Designing a minibinder against a Streptomyces phosphopantetheinyl transferase

A protein surface built from beta strands poses two chemical problems at once. Exposed backbone groups need hydrogen-bond partners in the right register, while nonpolar side chains need covering without stranding nearby charges. Such is the site on this Streptomyces 4'-phosphopantetheinyl transferase, approached here by a 65-residue minibinder.

The target sequence: MRPPRPGPPGPLPDPAAPGPTGTPAWPPGITGSITHCDGYRAAAVAHTADLPHLGIDAEPHAPLPPAVRDGITTPAERSHLQDLAATHPDVPWDRLLFSAKESVYKTCAPLAPRPLQFEDAEITFSPTARTFTAHLLLPWPAGVPAPVALGRWHTSHGILLTAAALPRPA

The starting binder: DIDELFSKIVIVHNYEGEPKSYNLPPLTKKKFTKKDKELLEYALETLIEMGLTEEEKERFKKLIQ

Computed backbone of the complex, before any changes:
């Protein structure tokens, strides 16, 4: 496995140097998210004017350790995952849930009134549409509508991939 | 409308050591606008900083032509 390093842009300095939080410092007008796991790398980008908030996460296609699963799920999510596992047993839904929450964290952390915890996002999957929604269960200020992030997920080549974004307000 | 939302996003990905098609929708089947090519180019440069092999770099360069 090779460590990340700054890429060589043409004659000018690198455009995606790590930022203060360990994420790339995207150029003005670009919103992006990166992810990797063993043997897999991905980047998601958009023009900030079209979509200011997005996140992406890759995970191995394998279940979570039970203690981790219990630490990141809400009761509603545990019930939802049981239903999903009964009808779609080939997907490690607990790991996918973890990935979805990582994607949502990346999407929503700049907007959150405090640092996000795993139980602050409640995920609902559609197994047939390969989508999810995330409700942010945070104490939003009065008059601020609680955001709902929208996501897609995919499995291929032993990898789970999730991506989440917030719609622009109307 | 999740489809409209995700139409604004370009995703580039690579399975290291596997010269396979990079199949995440919409990358492999979408017609790329000029705006999309700019985003792909930036995404490729970011992946290069993550340590792609020379073969992987060449495959991504072909995708954005």
């Amino acid at each position: 496995m090779r460590p990340p390093r700054p890429g060589p842009p043409g004659p000018l300095p690198d455009p995606a140097a790590p930022g203060p939080t360990g994420t790339p410092a995207w150029p003005p007008g670009i919103t992006g998210s990166i992810t990797h796991c063993d043997g897999y790398r991905a980047a998601a980008v958009a023009h900030t004017a079209d979509l200011p908030h997005l996140g992406i996460d890759a995970e191995p296609h394998a279940p979570l350790p039970p203690a981790v699963r219990d630490g990141i799920t809400t009761p509603a999510e545990r019930s939802h995952l049981q239903d999903l596992a009964a009808t779609h047993p080939d997907v490690p839904w607990d790991r996918l849930l973890f990935s979805a929450k990582e994607s949502v964290y990346k999407t929503c952390a700049p907007l959150a009134p405090r640092p996000l915890q795993f139980e602050d996002a409640e995920i609902t999957f559609s197994p047939t549409a390969r989508t999810f929604t995330a409700h942010l269960l945070l104490p939003w200020p009065a008059g601020v509508p609680a955001p709902v992030a929208l996501g897609r997920w995919h499995t291929s080549h032993g990898i789970l991939l999730t991506a989440a974004a917030l719609p622009r307000p109307a | 409308d999740i489809d409209e939302l995700f139409s604004k996003i370009v995703i580039v990905h690579n399975y290291e050591g596997e010269p396979k098609s990079y199949n995440l929708p919409p990358l492999t089947k979408k017609k790329f606008t000029k705006k999309d090519k700019e985003l792909l180019e930036y995404a490729l440069e970011t992946l290069i900083e993550m340590g792609l092999t020379e073969e992987e770099k060449e495959r991504f360069k072909k995708l954005i032509q």

Nothing here has been assayed, so every structure and every effect on binding is a model's prediction. The binder starts with a strand paired along target residues Gly39 to Val45, flanked by two helices that also touch the target. Each variant makes substitutions in the parent sequence, the best binder so far, and is compared with it.

Would L5I with P25N strengthen the binder's grip? Yes, predicted binding improves, and both carry forward. In the first helix, Ile5 keeps the target's Leu51 and Pro167 but gives up Leu150 and Ala165. Loop position 25 has no steady contact either way. Binder Pro26 now meets target Leu161, so the neighbouring loop may sit better, but neither substitution can claim the credit alone.

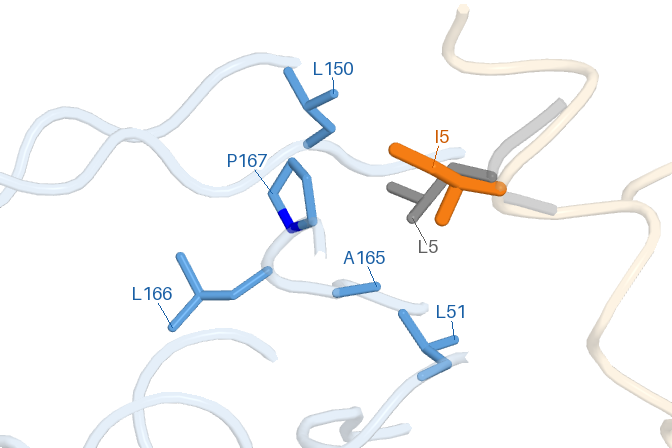
L5I beside target Leu51, Leu150, Ala165 and Pro167, with the old side chain gray, the new one orange and target residues blue. These views use one predicted model apiece and draw its polar contacts as dashes; some don't hold up in repeat predictions, and the text doesn't count them.

Is the combination of E16Q, P26A and L47A enhancing, neutral or detrimental? Strongly detrimental, by prediction. Gln16 keeps the backbone bond to target Gly39, but Ala26 loses target Leu161. In the second helix, Ala47 touches target Trp26 in place of the Arg41 to Ala43 stretch that leucine covered. Shrinking two nonpolar side chains probably leaves too little buried.

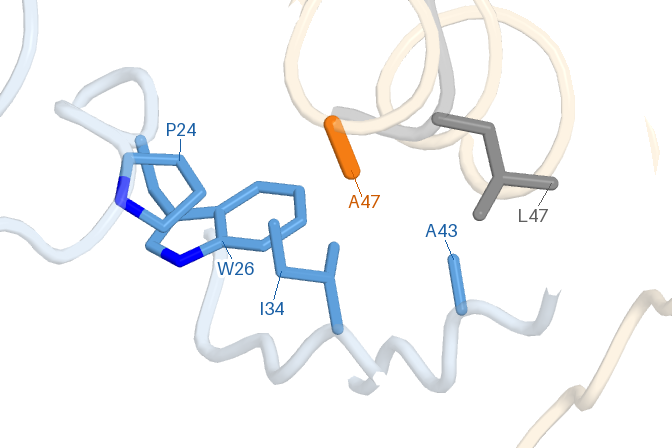
L47A with target Pro24, Trp26, Ile34 and Ala43, the old binder laid onto the new pose.

Do V10Y and E16D leave the target held more firmly? No, less firmly in the model. Both retain their backbone bonds, and Asp16 still rests against target Gly39. Tyr10, on the binder's strand, loses valine's packing against target Val45, suggesting that a large ring fits poorly here.

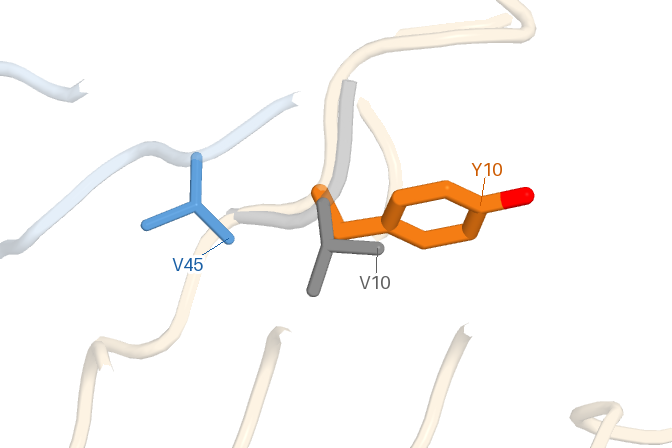
V10Y next to target Val45.

Does L27G with M50Y compromise binding? Yes, the prediction is weaker. The binder's loop residue Leu27 lies across target Arg152, Trp153, Leu161 and Ala163, and glycine loses them all. Tyr50 shifts from target Ile34 and His36 to Thr23 and Pro24. The emptied patch is a plausible cause, though either substitution could contribute.

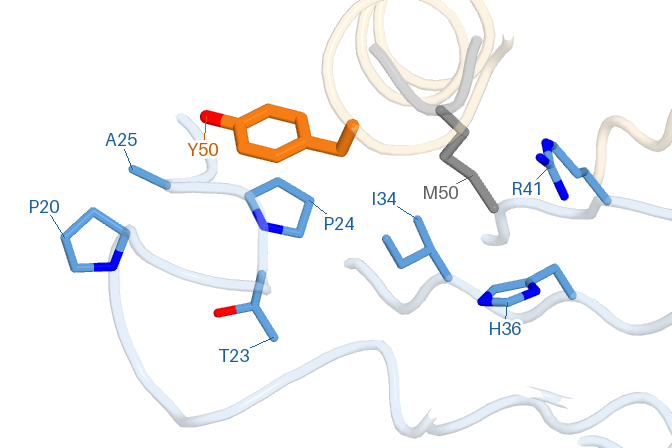
M50Y among target Thr23, Pro24, Ile34 and His36.

What is the expected effect of L52F? It is expected to enhance binding, and it joins the parent sequence. Leucine in this loop only grazes target Arg41, whereas phenylalanine covers Arg41, Ala42 and Ala43, taking over some contacts from binder Leu47. A broad ring probably suits the shallow surface that small alanines leave.

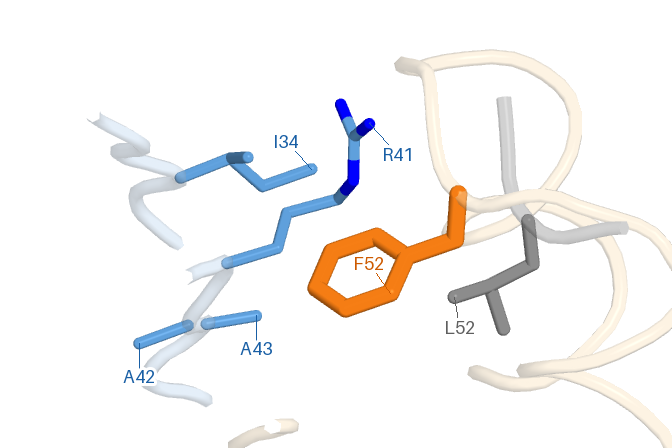
L52F with target Ile34, Arg41, Ala42 and Ala43, the old binder laid onto the new pose.

What verdict do N14S, K35R and A43S earn? Favourable: computed binding rises, and all three stay. Lys35 has no steady contact in the parent sequence, but Arg35 reaches from the second helix to target His47 and forms a salt bridge with target Asp50. Ser14 preserves the backbone bond to target Arg41, and position 43 remains marginal. The salt bridge is the likeliest explanation, although it is not tested alone.

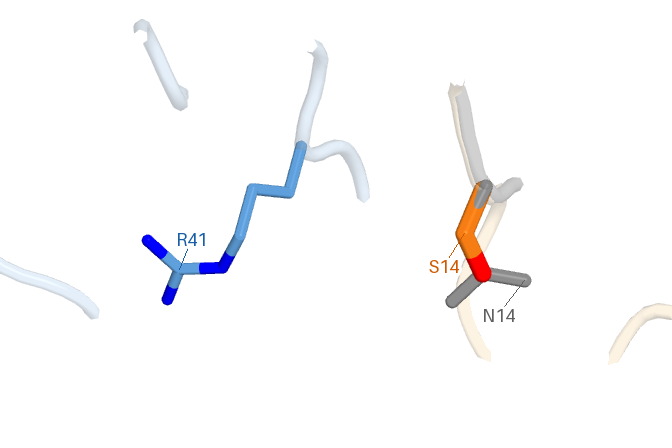
N14S beside target Arg41.

Would V10N with H13V tighten the grip? No, the predicted grip is far weaker. Asn10 keeps its backbone bond to target Val45 but stops packing against it. Val13 still touches target Tyr40 and Ala42, yet cannot make histidine's hydrogen bond to Tyr40. The strand stays paired while losing two side-chain interactions.

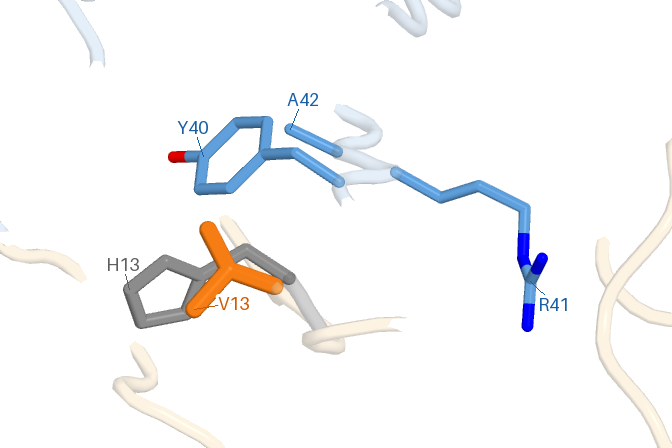
H13V with target Tyr40, Arg41 and Ala42.

How should F6Q with E56Q be classified? As severely detrimental in the model. From the first helix, Phe6 covers target Gly151, Arg152 and Ala163, while glutamine retains only Arg152. Position 56 has no steady contact in either form, so the lost aromatic cover is the stronger suspect.

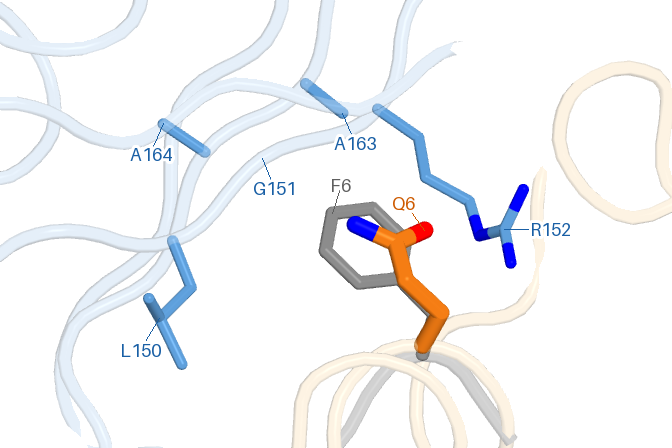
F6Q against target Gly151, Arg152 and Ala163.

Is the target held more firmly with P26K, Y42P and M50L? No, much less firmly, the model predicts. Lys26 loses target Leu161, and Leu50 keeps target Ile34 but not Pro24 or Trp26. Pro42 abandons tyrosine's packing on target Pro27 and Ile30 and its hydrogen bond to the backbone of Pro28. Proline may also distort the second helix.

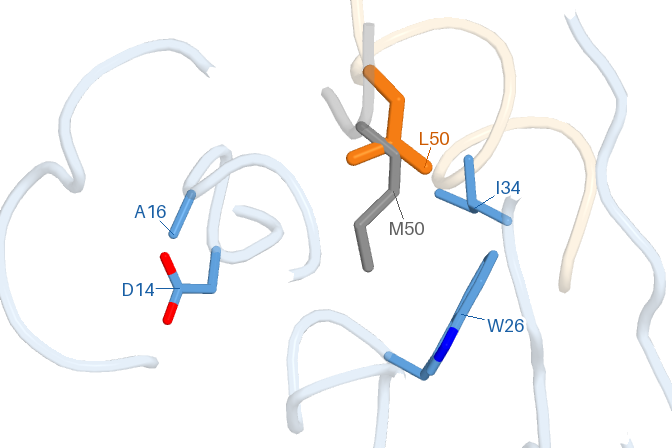
M50L near target Trp26 and Ile34, the old binder laid onto the new pose.

Does V10N alone compromise binding? Yes, computed binding falls. Again the backbone bond to target Val45 survives while the packing disappears. Valine favours strands and offers a nonpolar surface, which probably explains its advantage over asparagine. The loss is milder than with H13V included, hinting that binder His13 contributes too.

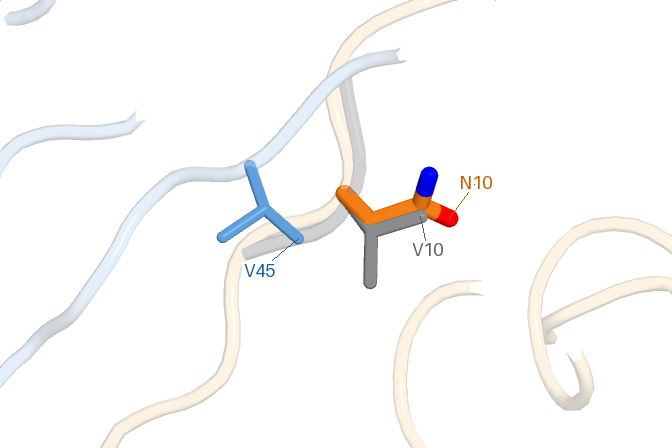
V10N beside target Val45.

What should we expect from L27E with F52I? Greatly diminished binding is predicted. Glu27 loses a backbone hydrogen bond to target Arg152 and all of leucine's packing, with no salt bridge in return. Ile52 only brushes target Arg41, where phenylalanine spans Ile34 and Arg41 to Ala43. Two separate patches lose their cover together.

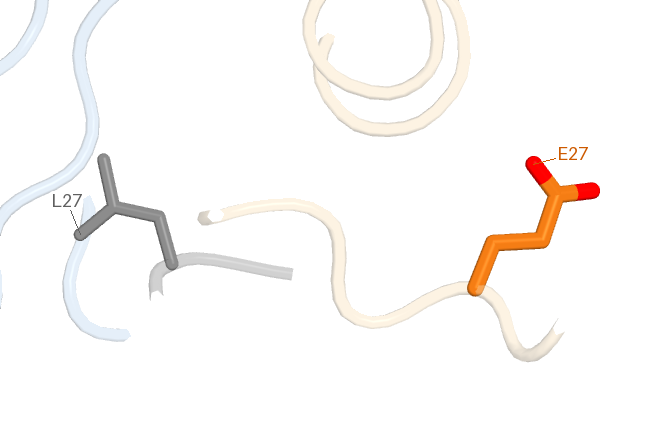
L27E, with the old binder laid onto the new pose and no target residue close enough to draw.

What is the verdict on I11L with M50N? Neutral: predicted binding is about flat, and the parent sequence stands. On the strand, Leu11 trades target Ala44 and Ile56 for Leu161. Asn50 keeps target Pro24 and Ile34 but loses Trp26, while binder Thr46 gains a hydrogen bond to the backbone of target Ala25. These exchanges may roughly cancel.

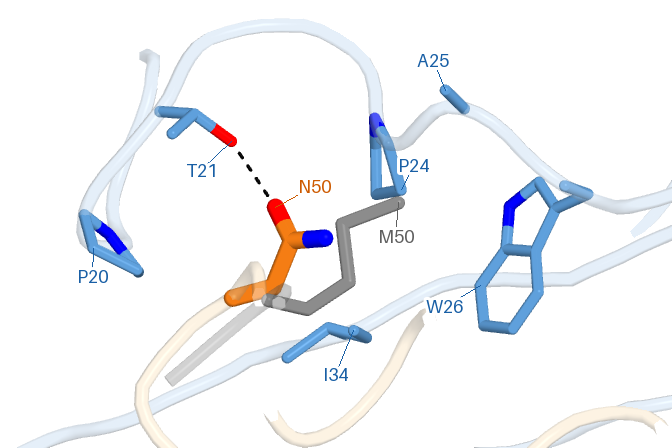
M50N with target Pro24, Ala25, Trp26 and Ile34.

Would K8P strengthen the grip? No, modelled binding stays roughly level, and it is not kept. At the end of the first helix, proline touches target Asp50 as lysine does. The lysine forms no salt bridge there, which may be why its charge is dispensable.

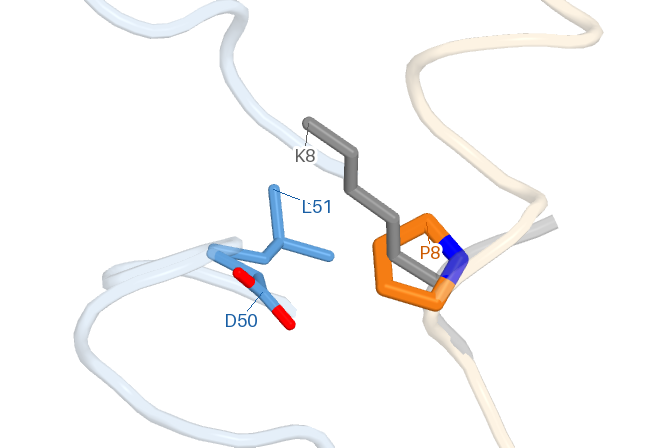
K8P near target Asp50 and Leu51.

Is K8R with V12K enhancing, neutral or detrimental? Heavily detrimental, according to the prediction. Arg8 still touches target Asp50, and Lys12 keeps the backbone bond to target Ala43. Nearby, however, binder Ile9, Val10 and Leu39 lose packing on target Ala44, Val45 and Ile30, respectively. A long, charged side chain at 12 may unsettle the strand, though Arg8 cannot be cleared.

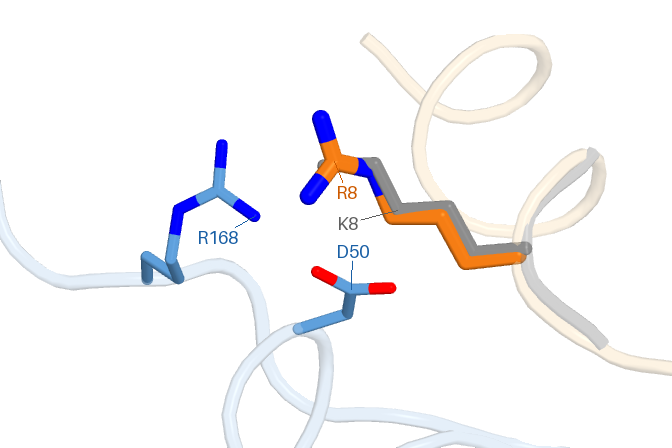
K8R with target Asp50 and Arg168.

Does G51K hold the target more firmly? No, the computed hold is looser. The backbone hydrogen bond to target Arg41 persists, so this position's contacts do not explain the result. Glycine may permit a turn after the second helix that lysine strains, or the added charge may sit badly near that arginine.

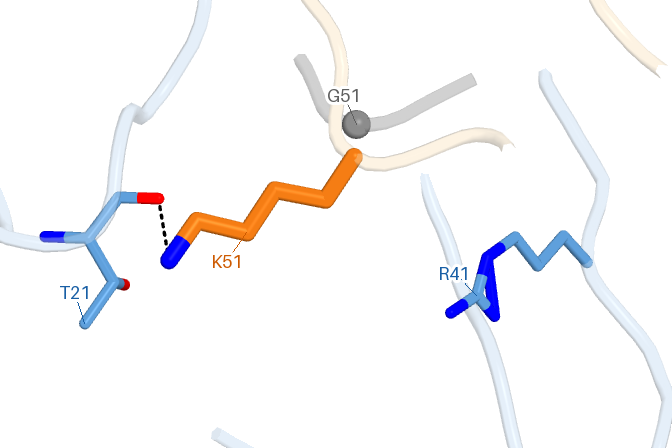
G51K near target Thr21 and Arg41.

Does M50N with K57I compromise binding? No, it is a predicted improvement, and both are adopted. Asn50 retains only target Ile34, and position 57, in the third helix, makes no steady contact before or after. Elsewhere, binder Tyr15 and Thr46 gain hydrogen bonds to the backbones of target Ser156 and Ala25, and binder Leu47 reaches Ile34. The benefit may be indirect, and since M50N with I11L is neutral, asparagine cannot simply take the credit.

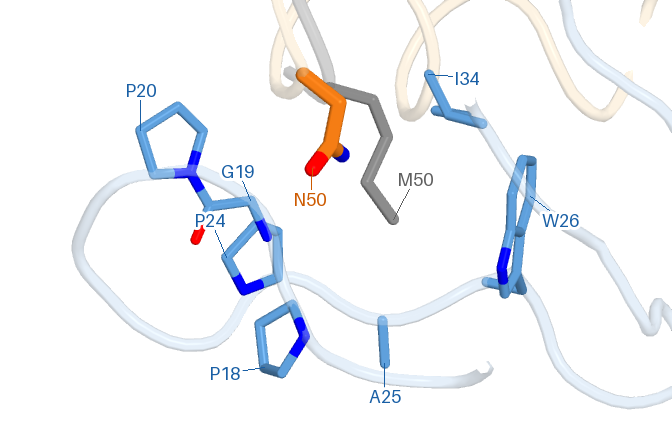
M50N among target Pro24, Ala25, Trp26 and Ile34.

What is the expected effect of Y42K? Little or none is predicted, so tyrosine stays. In the current parent sequence, Tyr42 only skims target Pro27 and Ile30, as does lysine, leaving little to lose.

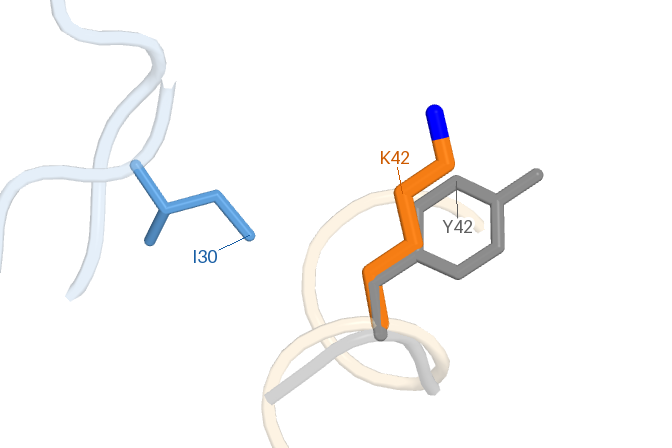
Y42K beside target Ile30.

What verdict goes to V10N, I11L and H13V together? Unfavourable, with predicted binding going down. Asn10 again loses packing on target Val45, and Val13 the hydrogen bond to target Tyr40. Leu11 keeps target Ala44 and swaps Ile56 for Leu161. New packing by binder Val12 and Leu40 may soften the loss.

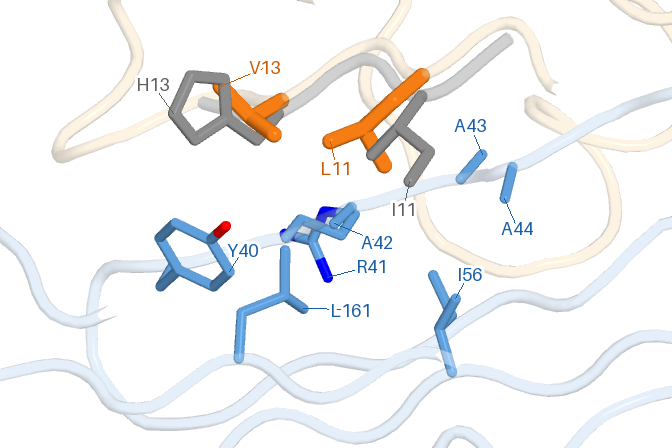
I11L and H13V with target Tyr40, Ala42, Ala44, Ile56 and Leu161.

The best design overall carries L5I, N14S, P25N, K35R, A43S, M50N, L52F and K57I. It is predicted to bind far better than the starting binder, with a confidently modelled interface.

Its sequence: DIDEIFSKIVIVHSYEGEPKSYNLNPLTKKKFTKRDKELLEYSLETLIENGFTEEEIERFKKLIQ

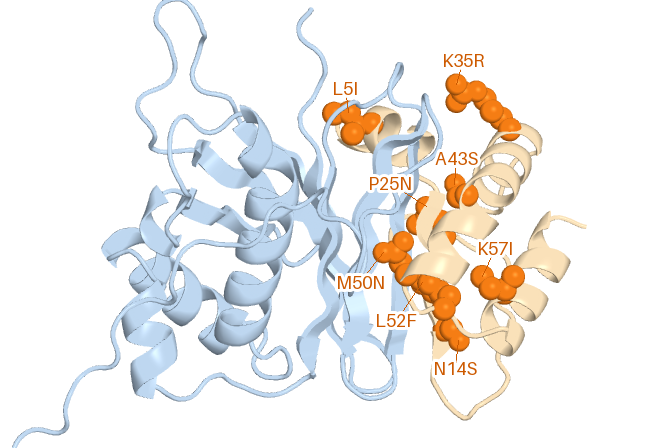
The final complex, with the target pale blue, the binder pale orange and side chains that differ from the start as orange spheres.

The predictions favour a binder strand, positions 10 to 16, paired with target Gly39 to Val45, with compact, nonpolar valine at 10 and probably a hydrogen-bonding side chain at 13 for target Tyr40. Around it, they favour nonpolar cover: an aromatic ring at 52 over target Arg41 to Ala43 and, on the evidence of combined substitutions, Phe6, Pro26 and Leu27 over the target strands bearing Arg152 and Leu161, with Leu47 near target Ile34. Arginine at 35 offers a salt bridge to target Asp50, and glycine is preferred to lysine at 51. Binder positions 8 and 42 tolerate some change. The things to avoid appear to be polar or bulky replacements at 10, charge at 12 or 27, proline within the second helix, and trimming the side chains that cover the target's nonpolar patches.